# A nanobody at the helical face of a DUF1330 protein

The target was a DUF1330 domain-containing protein from *Pelistega ratti*.

Target sequence: MAAYIVMHIEVSNPAQYEQYKVLSSLAMKAHDAKILVRGGEEIVLEGESLKRTVIMEFPSVKAAQSFYHSSQYRRARNVREGAAKVDMCIIQGI

Starting nanobody, numbered sequentially along the chain: EVQLQASGGGLVQAGGSLRLSCAASGSLPSDAILAWYRQSPGKERELVAKSVEGKTTYADSVKGRFTISNDAAKNTVDLQMNSLKPEDTAVYYCNADYVATLGGLPHAYDVWGQGTQVTVSS

Predicted starting complex, target first:
């Protein structure tokens, strides 16, 4: 059953964040992540804006965990330091 | 930046075998994404096989018939193709995606070899 990484990001340094996006794309390719949403237009129906949203699909929770803790994504996370406020989780799909 | 050179293509009868080789101009990091893609006339380029740190992934159409392997000492990435079918006819490309440090900062590289033609006759 598929699992999902859901991210909500408030970008404070766009130039630095662009470097993160390059490295994270490589990590996504290495771990068979399927990008479903990457900063798409938000239509707020209730509550407050979730800012920038990224949703990635993985074959399993274990695969999503391997992606997050991988050397490829760790390098991306390091580059992101200080450039954005990130809320990020893994959600089991049905 | 590493450069890739693909070789080993040719004409082969259905049921035959070929071994493609991709030579890199220098060492690639151990976590590089190594891949073979193919493109038939009028179609999109498609992934055939991928290797990342020993984990391999294959297109369903080639699973059980093709094997990707790399030799870090020789800087090569090979694609062994067995039980070839006419629908395997395509230009085959090797690809490497990796991170290397330039000026103290990490940089991502996406490099492609020139294609090698594989033609499988019935």
């Amino acid at each position: 059953m598929a699992a999902y990484i859901v991210m909500h990001i408030e970008v404070s340094n766009p130039a630095q964040y662009e470097q993160y996006k390059v490295l994270s794309s490589l990590a996504m390719k290495a771990h068979d992540a399927k990008i479903l949403v990457r900063g798409g237009e938000e239509i707020v129906l209730e509550g407050e804006s979730l800012k920038r949203t990224v949703i990635m699909e993985f074959p399993s929770v274990k695969a999503a965990q391997s992606f997050y803790h991988s050397s490829q994504y760790r390098r991306a996370r390091n580059v992101r330091e200080g450039a954005a406020k990130v809320d990020m989780c893994i959600i089991q799909g049905i | 930046e590493v450069q890739l050179q693909a070789s080993g293509g040719g004409l082969v009868q259905a049921g035959g075998s070929l071994r493609l080789s991709c030579a890199a101009s220098g060492s690639l990091p151990s976590d590089a994404i190594l891949a073979w893609y193919r493109q038939s006339p009028g179609k999109e380029r498609e992934l055939v096989a991928k290797s990342v740190e020993g984990k391999t992934t294959y297109a369903d159409s080639v699973k059980g018939r093709f094997t990707i392997s790399n030799d870090a000492a020789k800087n090569t990435v090979d694609l062994q193709m067995n039980s070839l079918k006419p629908e395997d006819t395509a230009v085959y490309y090797c690809n490497a995606d990796y991170v290397a440090t330039l000026g103290g900062l990490p940089h991502a590289y996406d490099v492609w070899g020139q294609g090698t033609q594989v033609t499988v006759s019935s």

All structures here were predicted, and every effect on binding was computed from those models rather than measured.

## The CDR2 edge beside target D32

The first variant changed T to S at position 57 of the binder, in CDR2, and was predicted to be neutral. Both side chains only grazed D32, in a target loop, so the methyl group of threonine probably contributed little. The starting design remained the baseline.

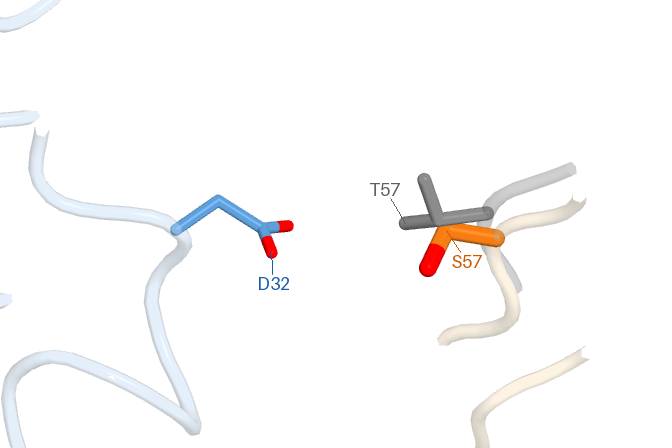
T to S at position 57 beside target D32, with the old side chain in gray, the new one in orange and the target in blue. Dashes in these pictures mark polar contacts in a single prediction; only those that persist from model to model count as bonds in the text.

Changing T to F at position 57 lowered the predicted affinity, and the substitution was dropped. The ring lay against target D32, which threonine had hardly reached. Closer contact need not be better contact: a nonpolar ring can screen a carboxylate from water while offering it no hydrogen bond.

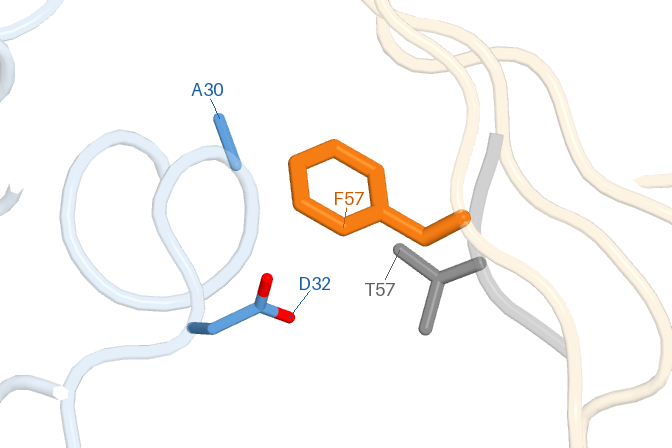
T to F at position 57, with target A30 and D32.

## CDR3 across the helix bearing K29

In CDR3, N to V at position 95 scored about level with the baseline and was not kept. Asparagine had accepted a hydrogen bond from target K29, whereas valine made no lasting contact. That bond appeared dispensable, perhaps because binder D97 still paired with the same lysine.

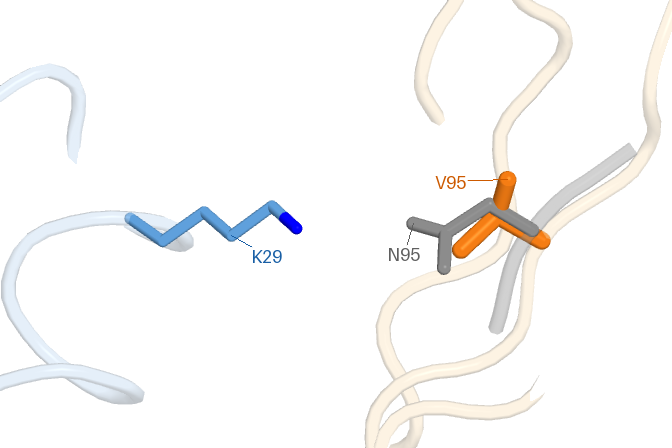
N to V at position 95, with target K29.

The next variant combined D to I at position 97 with A to K at position 108, both in CDR3. It was computed to be favorable and became the baseline. D97 had rested against target L26 and K29 and formed a salt bridge with the latter; I97 retained only packing on K29, whose long hydrocarbon stem can suit a nonpolar partner. A108 had skimmed target V22, L23 and L26, while K108 hydrogen-bonded to S25.

The surroundings adjusted too. Binder E53 gained a hydrogen bond to target Q72, binder V99 traded target R75 for V22, binder L105 met target Q19, and binder D31 lost its bond to target S71. The gain could not be assigned to either substitution alone.

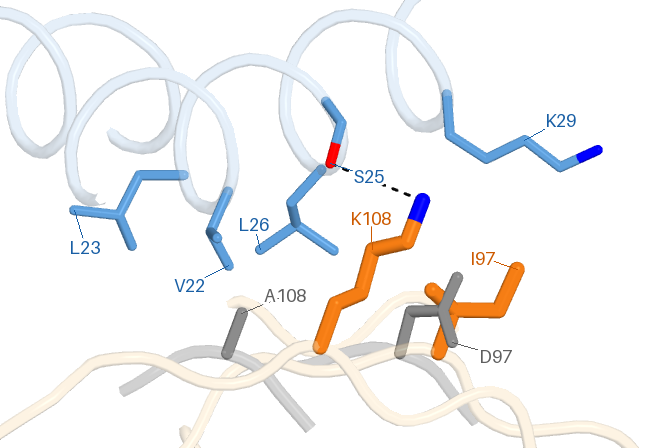
D to I at position 97 and A to K at position 108, with target V22, L23, S25, L26 and K29.

Y to D at position 98, together with L to V at position 105, scored far below the new baseline and was discarded. In CDR3, Y98 had lightly touched target L26 and L105 had leaned on target Q19. The variant could not be placed reliably on the target, so its contacts offered no explanation.

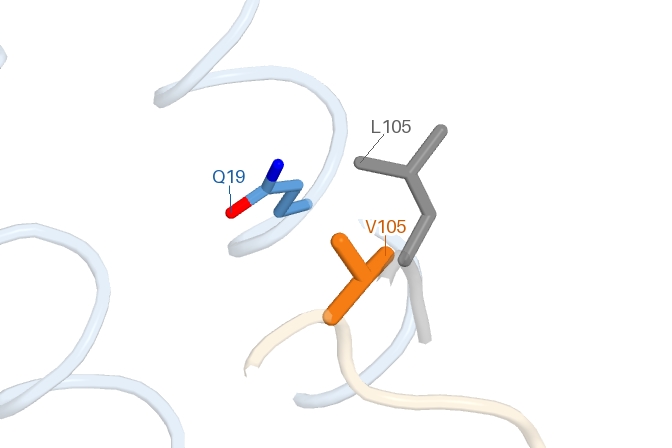
L to V at position 105, with target Q19.

## The CDR loops between K29 and the R75 helix

Pairing E to M at position 53, in CDR2, with I to K at position 97 was predicted to be strongly deleterious, and the baseline stood. No trustworthy complex emerged. Methionine could not reproduce the hydrogen bonds from E53 to target S71 and Q72, and lysine brought a positive charge to a position facing target K29. Either might have been responsible.

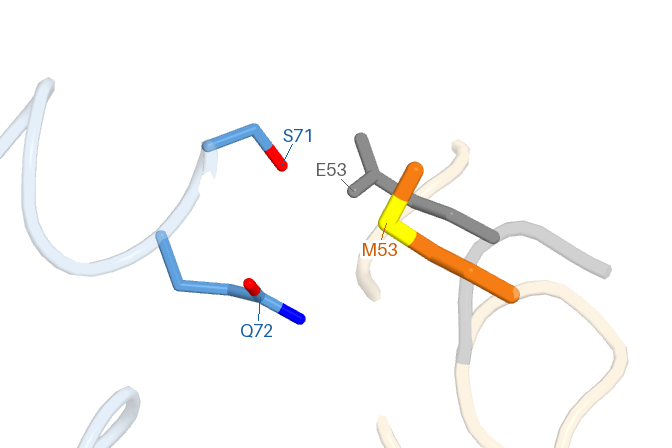
E to M at position 53, with target S71 and Q72.

In CDR1, D to W at position 31 left predicted affinity essentially unchanged and was not adopted. The aspartate's salt bridge with target R75 gave way to packing by the indole, a common partner for arginine. Binder E53 took up a salt bridge with R75, while binder V52 and I97 gained contact with target Q72 and L26, respectively. These adjustments may have offset the loss.

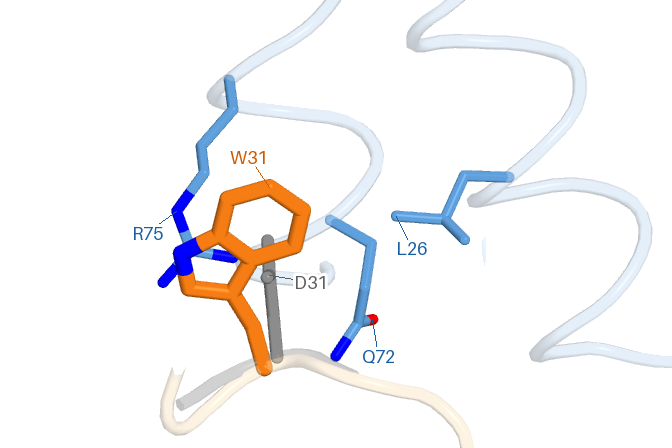
D to W at position 31, with target L26, Q72 and R75.

A variant carrying I to L at position 97 and Y to W at position 98 was expected to hurt binding and was set aside. L97 reached target L26 as well as K29, and W98, like the tyrosine, only brushed L26. Binder K108, however, lost its hydrogen bond to target S25, hinting at an unhelpful shift in CDR3 that either substitution could have caused.

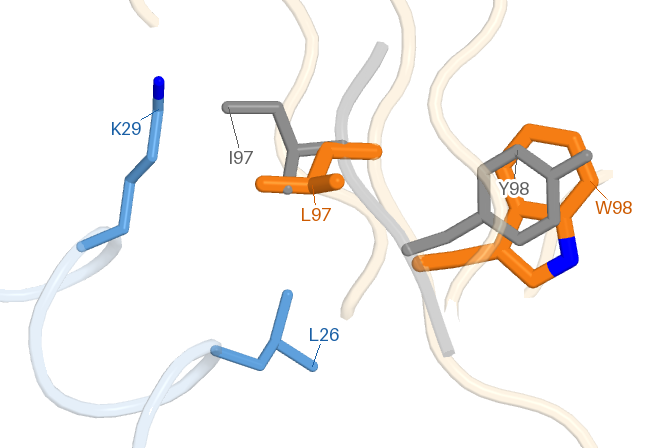
I to L at position 97 and Y to W at position 98, with target L26 and K29.

Predicted affinity was much lower with V to D at position 52, in CDR2, plus I to K at position 97, and neither was retained. The binding arrangement became uncertain. V52 had sat against target A30, whose methyl group offers nothing to a carboxylate. K97 had now appeared in both this variant and the M53 one, making repulsion from target K29 plausible, though it was never tested alone.

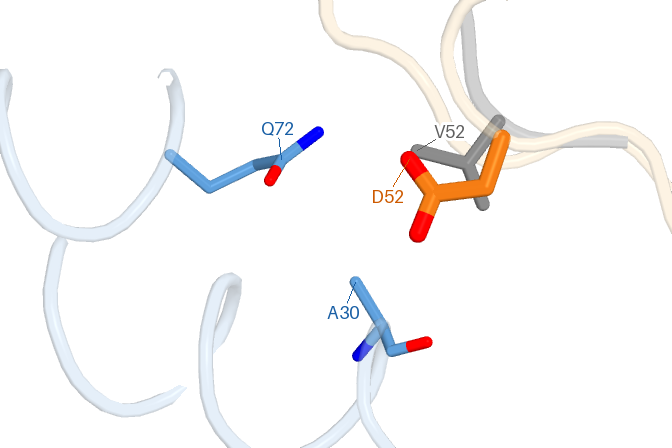
V to D at position 52, with the variant laid onto the earlier design's pose beside target A30 and Q72.

Within CDR3, I to T at position 97 with V to W at position 99 was computed to be highly unfavorable and was rejected. T97 packed against target L26 and K29 and hydrogen-bonded to K29, which also gained a hydrogen bond from binder N95 and a salt bridge with binder D110. Meanwhile, W99 touched target L23 and L26 but not V22, which valine had also reached. The bonds from binder E53 to target S71 and from binder K108 to target S25 disappeared. Extra polar contacts around K29 apparently could not compensate for a disturbed fit elsewhere.

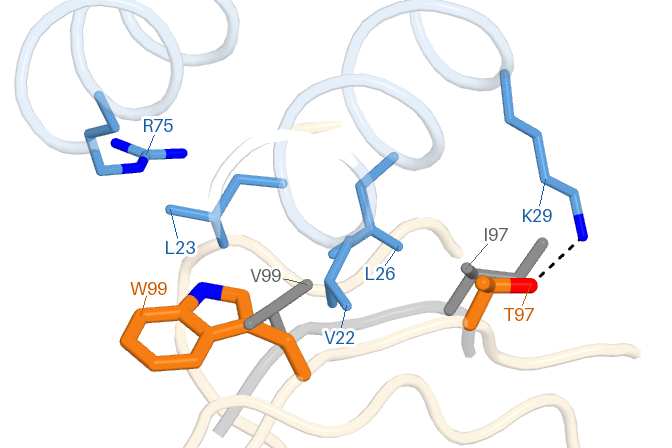
I to T at position 97 and V to W at position 99, with target V22, L23, L26, K29 and R75.

The combination of Y to M at position 98 and L to F at position 105 scored below the baseline, which was retained. M98 still made only glancing contact with target L26, and F105 lay on target Q19 as leucine had. The contacts did not explain the decline.

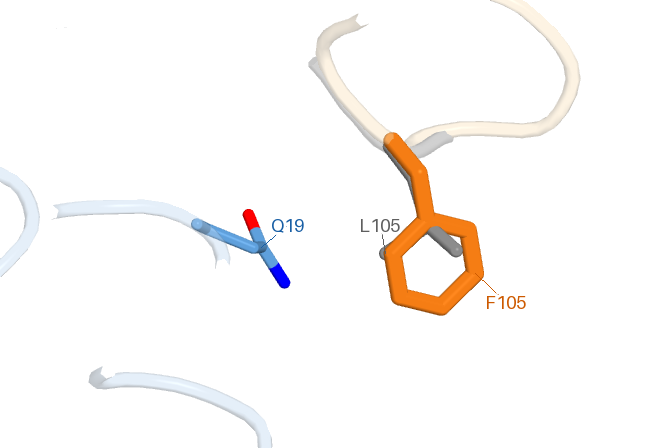
L to F at position 105, with target Q19.

Back in CDR1, D to E at position 31 was predicted to be neutral, so aspartate stayed. The longer acid preserved the salt bridge with target R75 and also touched Q72. Binder E53 lost its hydrogen bond to Q72, and binder I97 gained packing on target L26, in what seemed an even exchange.

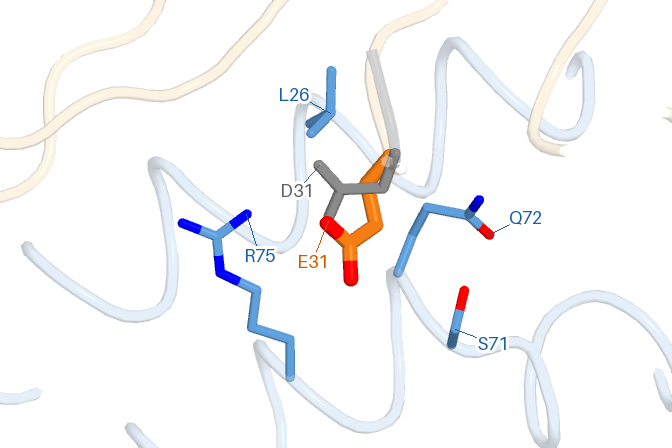
D to E at position 31, with target L26, S71, Q72 and R75.

## CDR3 along the helix from Q19 to K29

K to G at position 108 was expected to hurt binding severely, and lysine was kept. Glycine could not make the hydrogen bond to target S25 and scarcely touched V22 and L23. Binder E53 lost its bonds to target S71 and Q72, and binder V99 moved from target V22 to R75. New packing by binder I97 on target L26 and binder P106 on target V79 did not make up the difference. The lysine probably helped seat the loop, although glycine's flexibility could also have contributed to the loss.

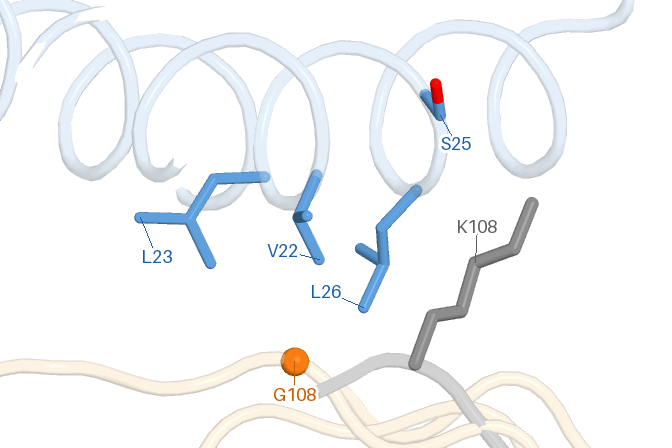
K to G at position 108, with target V22, L23, S25 and L26.

Substituting V to T at position 99 gave lower predicted affinity and was not carried forward. Valine had fitted against target V22, L23 and L26; threonine kept the leucines but lost V22. Since the side chains are nearly the same shape, the likely cost was placing a hydroxyl on a hydrophobic patch.

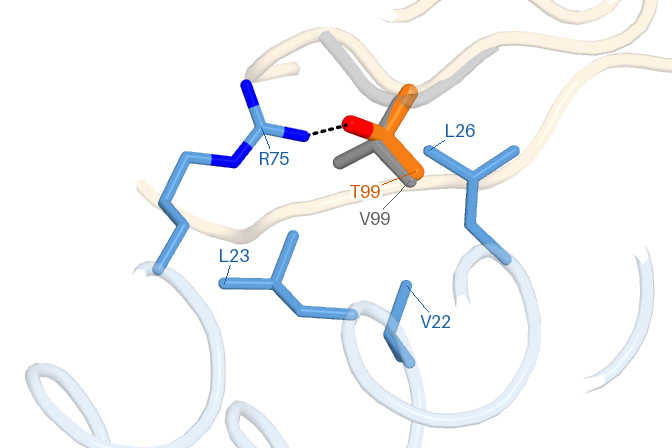
V to T at position 99, with target V22, L23, L26 and R75.

Farther along CDR3, P to T at position 106 was computed to be unfavorable, leaving the baseline in place. Proline had packed on target Q19 and V22. Threonine hydrogen-bonded to Q19 through both backbone and side chain and touched L23, but V22 lost contact with binder positions 106 and 99, and binder L105 left Q19. Exposed hydrogen bonds, which compete with water, seemed a poor exchange for that packing.

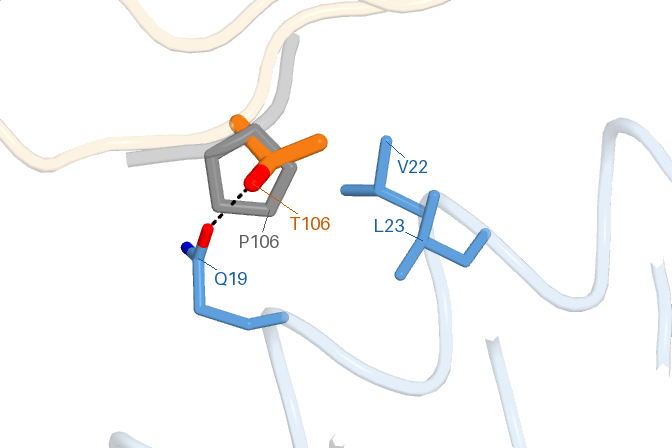
P to T at position 106, with target Q19, V22 and L23.

P to L at position 106 was predicted to be beneficial, and this variant became the baseline. Leucine preserved the packing on target Q19 and V22, extended it to L23, and made a backbone hydrogen bond to Q19. Binder I97 also settled against target L26. Threonine had made the same backbone bond, so leucine's advantage probably came from covering more of the nonpolar helix surface.

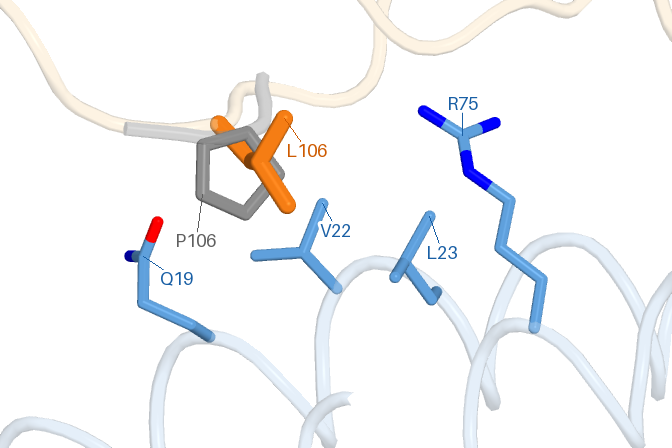
P to L at position 106, with target Q19, V22, L23 and R75.

With I to F at position 97, predicted affinity was higher again, and the substitution joined the baseline. Isoleucine had contacted target L26 and K29; the broader ring spanned S25 as well. An aromatic face suits both a leucine and the stem of a lysine. That fit apparently outweighed the loss of binder E53's hydrogen bonds to target S71 and Q72, and the approach of binder K108 to the like-charged R38 on a target strand.

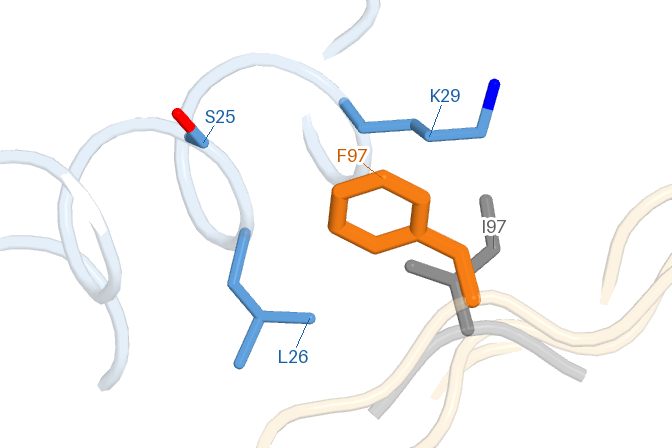
I to F at position 97, with target S25, L26 and K29.

## The charged rim at D32 and R75

K to W at position 50, in CDR2, accompanied by H to F at position 107, in CDR3, scored far below the baseline and was discarded. No dependable model of the complex resulted. K50 had hydrogen-bonded to the backbone of target K29 and A30 and formed a salt bridge with D32, a network tryptophan could not replicate. H107 had only grazed target V22. Losing the lysine was the likelier cause, but the pair was not separated.

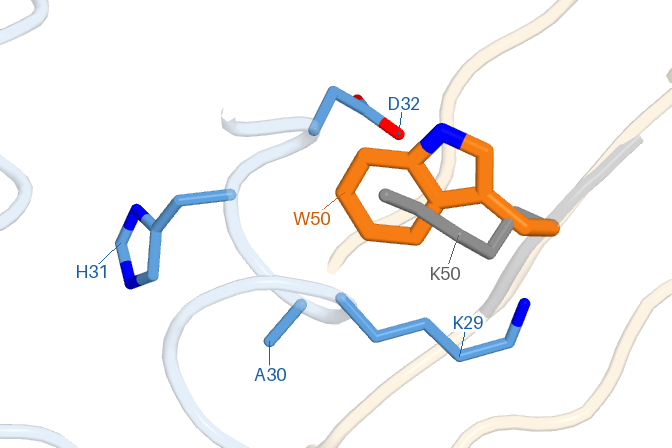
K to W at position 50, with the variant laid onto the earlier design's pose beside target K29, A30, H31 and D32.

D to L at position 31 was predicted to be deleterious and was not kept. Packing against target R75 replaced the salt bridge, and binder E53 regained its hydrogen bond to target S71. Unlike the tryptophan variant, which was made on an earlier baseline, this one supplied neither an aromatic face nor a replacement salt bridge for R75, which may explain the difference.

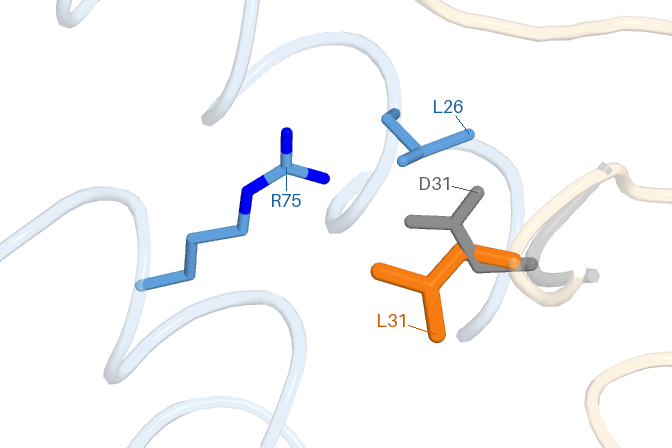
D to L at position 31, with target L26 and R75.

## What the target asks of a binder

The best design carried D to F at position 97, P to L at position 106 and A to K at position 108. It scored far above the starting nanobody, with a confidently modelled interface.

Final sequence: EVQLQASGGGLVQAGGSLRLSCAASGSLPSDAILAWYRQSPGKERELVAKSVEGKTTYADSVKGRFTISNDAAKNTVDLQMNSLKPEDTAVYYCNAFYVATLGGLLHKYDVWGQGTQVTVSS

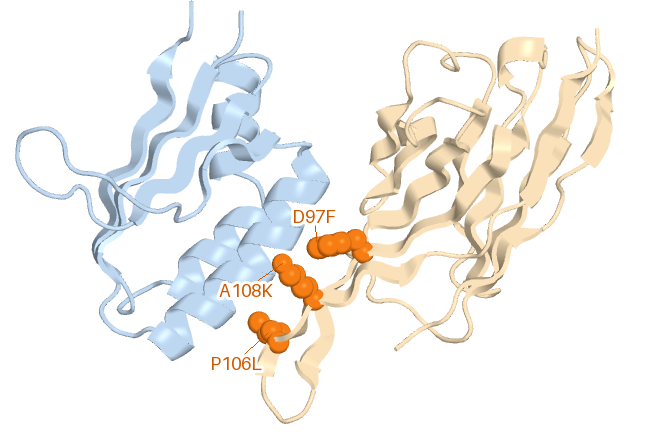
The final complex, with the target in pale blue, the binder in pale orange and the side chains that differ from the start as orange spheres.

The predictions favor nonpolar coverage of the target helix running from Q19 to A30. On the binder, that meant an aromatic ring at position 97 over target S25, L26 and K29, valine at 99 against V22 and L26, and leucine at 106 across Q19, V22 and L23. Binder L105 on target Q19, I33 on L26, K29 and A30, and V52 on A30 completed the surface. Lysine at binder position 108 was strongly preferred to glycine, although its final proximity to target R38 left the ideal side chain there uncertain.

At the rim, the models favor complementary charges: binder K50 toward target D32 and the neighboring backbone, and an acid at binder position 31 toward target R75, with tryptophan also tolerated. A small polar residue sufficed at binder position 57.

The predictions argue against threonine at binder positions 99 and 106, glycine at 108, phenylalanine at 57 and leucine at 31. On the weaker evidence of paired substitutions, they also discourage a positive charge at 97, an acid at 52, great bulk at 99, and replacing K50 or Y98. Along the central helix, close hydrophobic fit was generally predicted to matter more than added hydrogen bonds.